An antibody Fv against a DUF3828 domain-containing protein from Hafniaceae

The target sequence, possibly one domain of the protein: MIKILLLLTITLLTGCTSSNKNPAEQVANFYHFYLNTPNTFDGSVSLQPYLEKQTFDQLQKIAKEPEPDTLDADYFTQSQDIGSSWSTHIAVSAPTPAIGGITVEVTLGAANDIQQHLILWLVWQDGWKITRVQGDNEQFLYR

The starting Fv: VH: QVQLQESGPGLVKPSQTLSLTCSFSGFSLSRSSFTVGWIRQPSGKGLEWLAYIRSDGRKQYNPSLKSRLTISKDTSKNQVSLKITSVTAADTAVYFCARRRRGALGYWGQGTLVTVSS VL: DIQMTQSTSSLSASVGDRVTITCRASQRIPKSLAWYQQKPGKAVKLLIYYATKLDSGVPSRFSGSGSGTDYTLTISSLQQEDFATYFCQQNDYSGPTFGQGTKLEIK

The site is mostly loops. An acidic target stretch includes Asp69 and Asp72, with further negative charge at Asp42 and Asp81, while Phe41 and Ile82 offer nonpolar surface. At the start, heavy-chain Arg99, Arg100 and Arg102 pair with target Asp72, Asp81 and Asp42, respectively.

All structures and outcomes here are predicted by a model, and none is measured. Numbering runs sequentially along each chain, and the parent is the best design so far.

The design with heavy-chain p.Arg99Met and light-chain p.Tyr93Lys is predicted to grip the target far less tightly than the starting Fv. In the parent, Arg99 in CDR-H3 forms a salt bridge with target Asp72, and Tyr93 in CDR-L3 rests against target Gly83 and Ile114. The variant cannot be placed reliably, and either loss could be responsible.

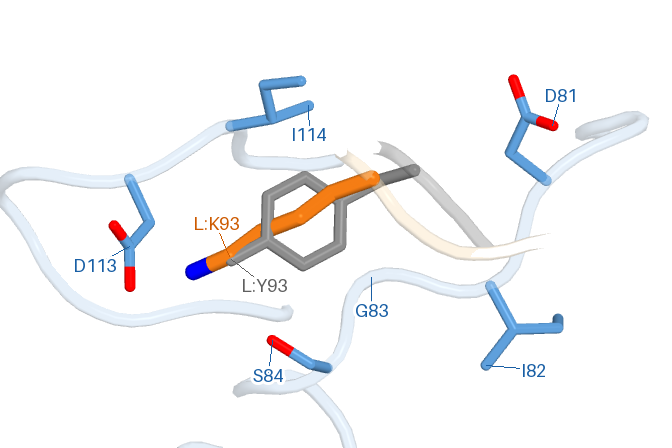
Light-chain p.Tyr93Lys laid onto the parent's pose, with the old side chain gray, the new one orange, and target residues including Gly83 and Ile114 blue. The close-ups each come from a single predicted structure, whose polar contacts are dashed; only those that persist from model to model count as bonds in the text.

Heavy-chain p.Ser33Asp greatly improves predicted engagement. This CDR-H1 serine only grazes target Asp72 and Asn137, whereas aspartate forms a salt bridge with target Arg143. The new charge pair probably explains the gain, although hydrogen bonds also shift elsewhere. This design becomes the parent.

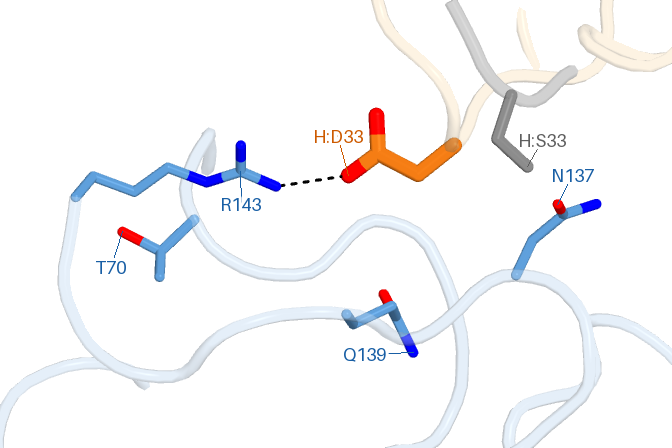
Heavy-chain p.Ser33Asp with target Asn137, Gln139 and Arg143.

With heavy-chain p.Arg54Leu and p.Arg102Gln plus light-chain p.Pro30Gln, computed affinity falls far below the parent's. Arg54 in CDR-H2 scarcely reaches target Asn137, Pro30 in CDR-L1 lies against target Ile82, and Arg102 in CDR-H3 pairs with target Asp42. Losing that pair is a plausible cause, but no dependable pose emerges and the mutations are not separated.

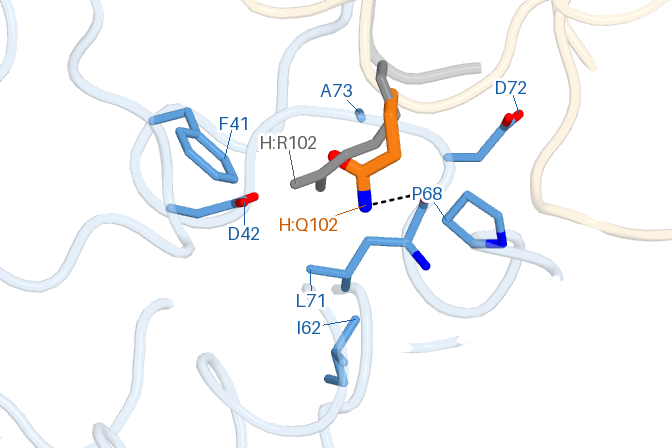
Heavy-chain p.Arg102Gln with target Asp42, Leu71 and Asp72.

Should heavy-chain p.Phe34Arg and light-chain p.Ala51Ile be adopted, the target is expected to be held far more tightly. In CDR-H1, a phenylalanine that merely brushes target Asp72 gives way to an arginine bridging both Asp69 and Asp72. Neither residue at CDR-L2 position 51 makes a stable contact here. The chemistry points to the arginine, though it is not tested alone. Both mutations pass into the new parent.

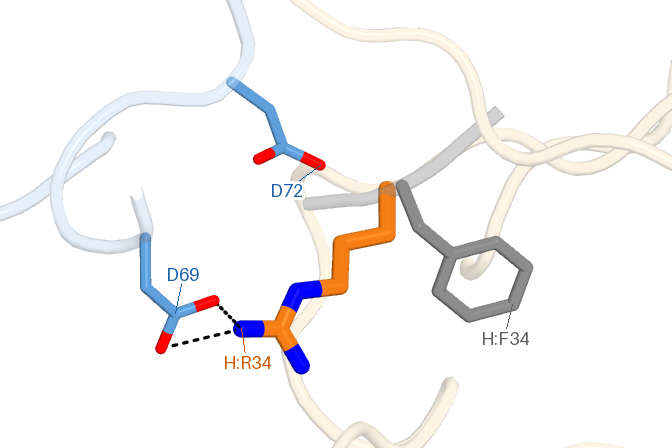
Heavy-chain p.Phe34Arg with target Asp69 and Asp72.

For predicted binding, light-chain p.Ser94Glu is detrimental. Neither serine nor glutamate at this CDR-L3 position touches the target consistently, so the contacts do not explain the loss. The parent stays.

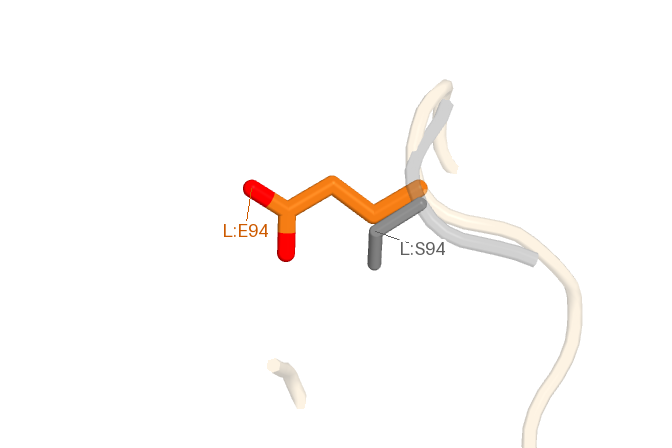
Light-chain p.Ser94Glu, with no target residue near enough to draw.

The next design carries heavy-chain p.Arg102Lys, and modelled binding is about unchanged. Lysine keeps the salt bridge to target Asp42, the packing against Leu71 and the backbone hydrogen bonds to Asp72 and Gln80. Either long, positive side chain seems to serve, and added contacts with target Ala73 bring no clear benefit. The parent keeps arginine.

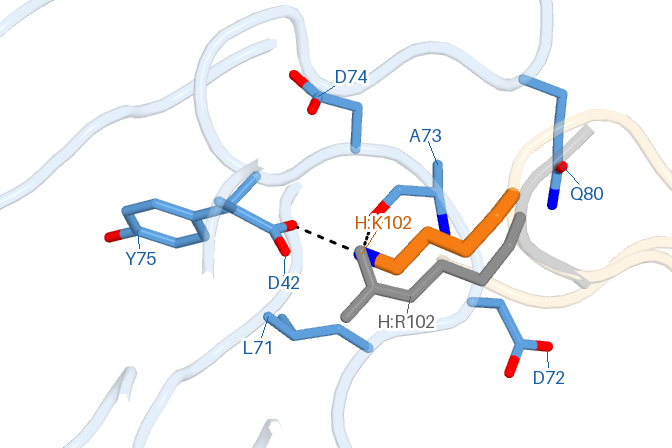
Heavy-chain p.Arg102Lys with target Asp42, Leu71, Asp72 and Ala73.

The form combining heavy-chain p.Arg100Leu with light-chain p.Pro30Tyr and p.Ser94Glu is predicted to grip more tightly. Leu100 in CDR-H3 gives up the salt bridge to target Asp81 but still leans on Gln80. Tyr30 keeps proline's contact with target Ile82, reaches Leu35, and hydrogen-bonds to the backbone of Tyr34 and Thr40. Its own backbone, freed of the proline ring, also bonds with that of target Asn39. Glu94 still has no lasting contact and is unfavorable alone, so the gain probably comes from one or both of the others. All three are carried forward.

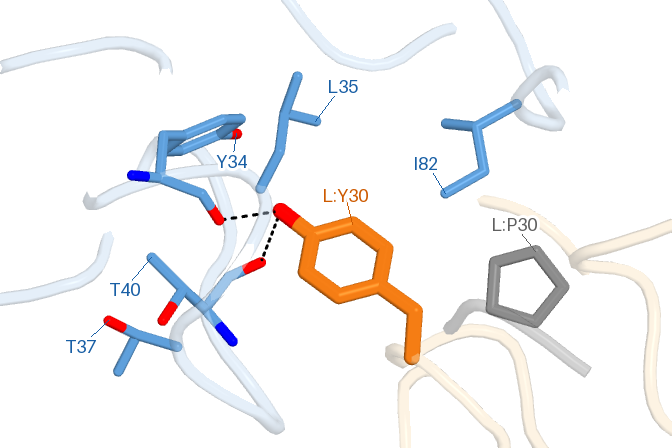
Light-chain p.Pro30Tyr with target Tyr34, Leu35, Thr40 and Ile82.

Together, heavy-chain p.Arg31Gln and light-chain p.Tyr93Ser reduce predicted engagement relative to this new parent. Arg31 in CDR-H1 hydrogen-bonds to the backbone of target Asp69 and Thr70, despite lying against the like-charged Arg143, while glutamine finds no steady partner. Tyr93 covers target Ile82, Gly83 and Ser84, but serine reaches only Ile82. Heavy-chain Arg34 also loses its bridge to target Asp69. Either mutation could contribute.

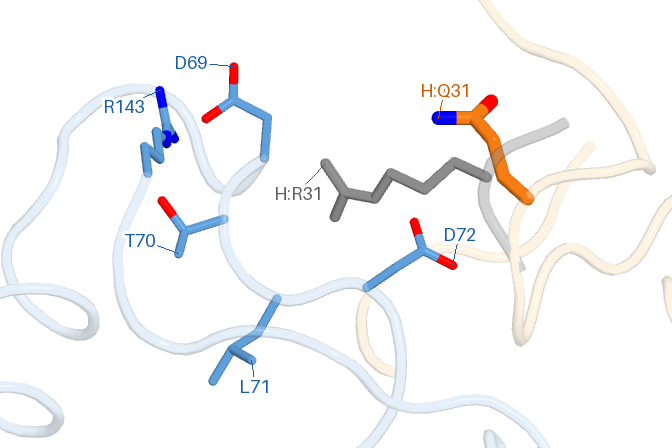
Heavy-chain p.Arg31Gln with target Asp69, Thr70 and Arg143.

With light-chain p.Tyr93Ile alone, computed affinity decreases. Isoleucine retains the contact with target Ser84 but loses Ile82 and Gly83. Hydrophobicity alone seems insufficient, and a flat ring may lie along this loop better than a branched side chain does.

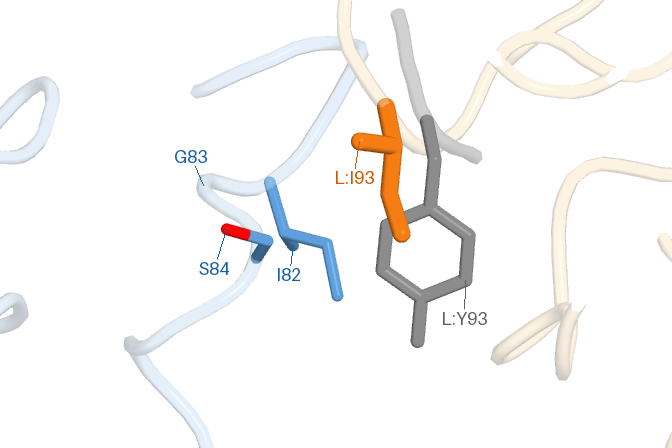
Light-chain p.Tyr93Ile with target Ile82, Gly83 and Ser84.

If heavy-chain p.Arg31Ser and p.Thr35Gln are adopted with light-chain p.Asn91Arg, the expected hold is much weaker. Gln35 in CDR-H1 and Arg91 in CDR-L3 turn marginal contacts into a hydrogen bond and a salt bridge with target Asp81. Ser31, however, loses arginine's bonds to target Asp69 and Thr70 and only skims Asn137. That loss may outweigh the gains, or the larger residues may disturb the fit.

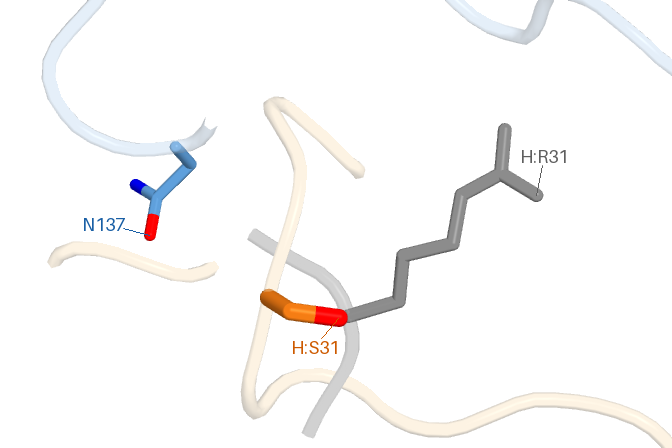
Heavy-chain p.Arg31Ser with target Asn137, the parent laid onto the new pose.

For modelled binding, the heavy-chain pair p.Arg34Tyr and p.Arg102Ser is strongly detrimental. It removes the charges that pair with target Asp69, Asp72 and Asp42, and the Fv finds no convincing placement. This fits a need for positive charge opposite those aspartates, without showing which arginine matters more.

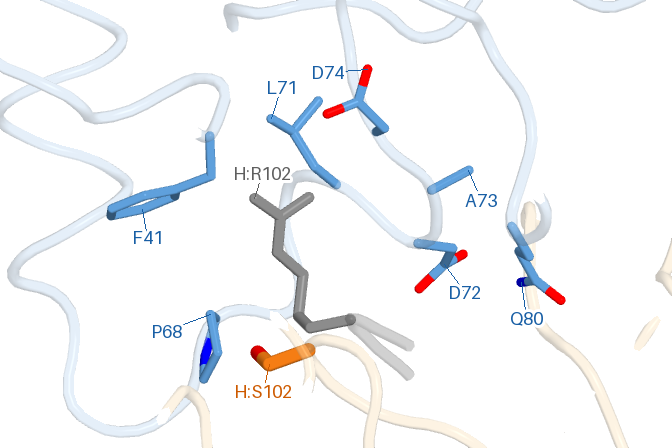
Heavy-chain p.Arg102Ser with target Leu71, Asp72 and Ala73.

Here heavy-chain p.Arg102Leu is examined alone, and predicted binding is diminished. Leucine still nestles against target Leu71 and Asp72 and keeps the backbone bond with Asp72, but it cannot pair with Asp42. Since lysine does about as well as arginine, charge is probably what is missing.

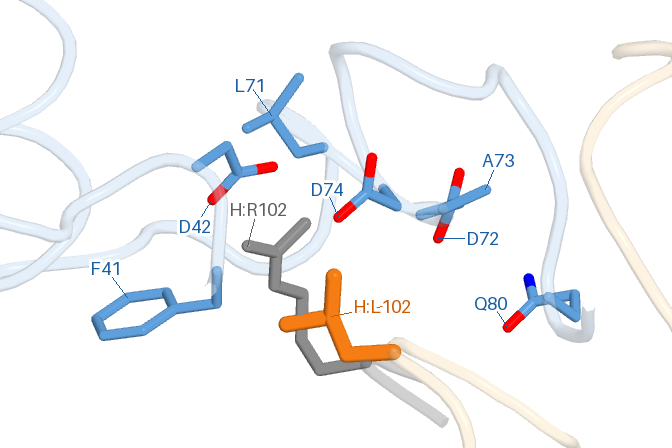
Heavy-chain p.Arg102Leu with target Asp42, Leu71, Asp72 and Ala73.

The light-chain p.Tyr50Asn form grips far less tightly in the model. Tyr50 in CDR-L2 sits against target Phe41, whereas the small, polar asparagine makes no persistent contact. New hydrogen bonds to target Gln80 elsewhere do not compensate, suggesting that the aromatic packing helps seat the Fv.

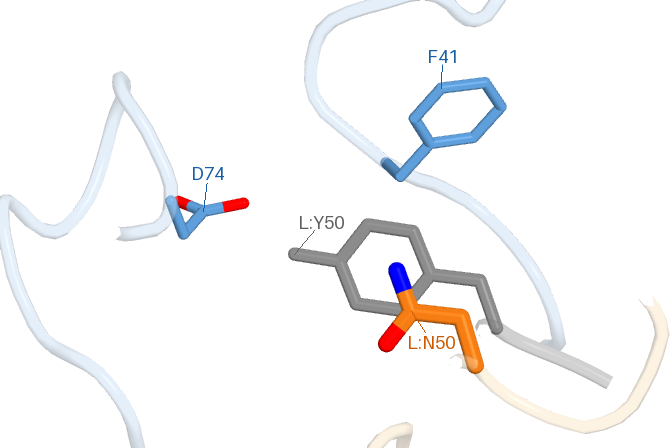
Light-chain p.Tyr50Asn with target Phe41 and Asp74.

The effect of light-chain p.Asp92Gly with p.Tyr93Trp is a large reduction in predicted engagement. Glycine loses the backbone hydrogen bond between Asp92 and target Ile82, perhaps by loosening CDR-L3. Tryptophan leaves the tyrosine's patch for target Asp81, Trp86 and Ile114. Added flexibility, added bulk or both could be at fault.

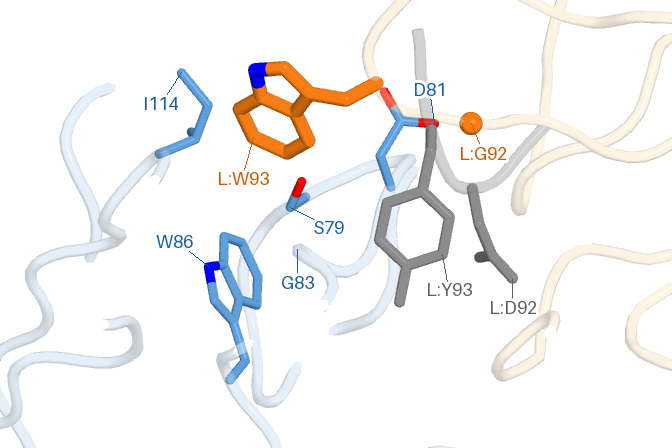
Light-chain p.Asp92Gly and p.Tyr93Trp with target Asp81, Trp86 and Ile114, the parent laid onto the new pose.

The best design overall carries heavy-chain p.Ser33Asp, p.Phe34Arg and p.Arg100Leu with light-chain p.Pro30Tyr, p.Ala51Ile and p.Ser94Glu. It is predicted to bind far better than the start, through a confidently modelled interface. In this complex, light-chain Ile51 touches target Asn39. Heavy-chain Asp33 no longer bridges to target Arg143, and instead hydrogen-bonds to the backbone of target Asp72 despite their like charges.

Its sequence: VH: QVQLQESGPGLVKPSQTLSLTCSFSGFSLSRSDRTVGWIRQPSGKGLEWLAYIRSDGRKQYNPSLKSRLTISKDTSKNQVSLKITSVTAADTAVYFCARLRRGALGYWGQGTLVTVSS VL: DIQMTQSTSSLSASVGDRVTITCRASQRIYKSLAWYQQKPGKAVKLLIYYITKLDSGVPSRFSGSGSGTDYTLTISSLQQEDFATYFCQQNDYEGPTFGQGTKLEIK

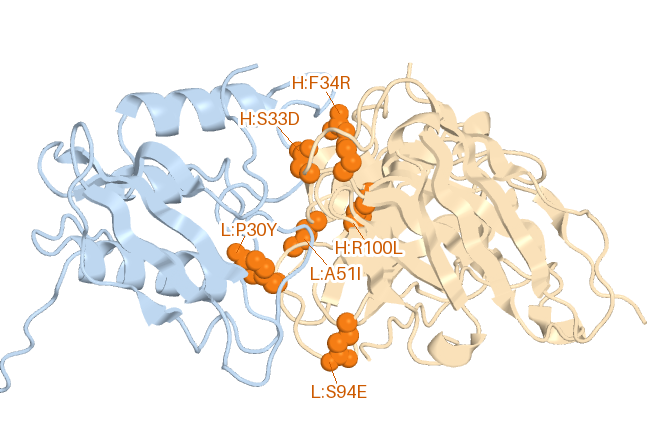
The final complex, with the target pale blue, the Fv pale orange and the side chains that differ from the start as orange spheres.

The predictions favor positive heavy-chain residues facing the target's acidic loops: Arg34 for Asp69 and Asp72, Arg99 for Asp72, and arginine or lysine at 102 for Asp42. They also favor heavy-chain Asp33 and probably Arg31, while heavy-chain position 100 can do without its charge, at least in the combination tried. On the light chain they favor tyrosines, at 50 against target Phe41, at 93 along target Ile82 to Ser84, and probably at 30 beside target Leu35. The evidence is cleanest for heavy-chain 33 and 102 and light-chain 50 and 93, where single mutations isolate the effect. The predictions argue against neutralizing heavy-chain 102, trading light-chain Tyr50 or Tyr93 for smaller side chains, adding light-chain Glu94 by itself, or giving up established contacts for new ones at target Asp81.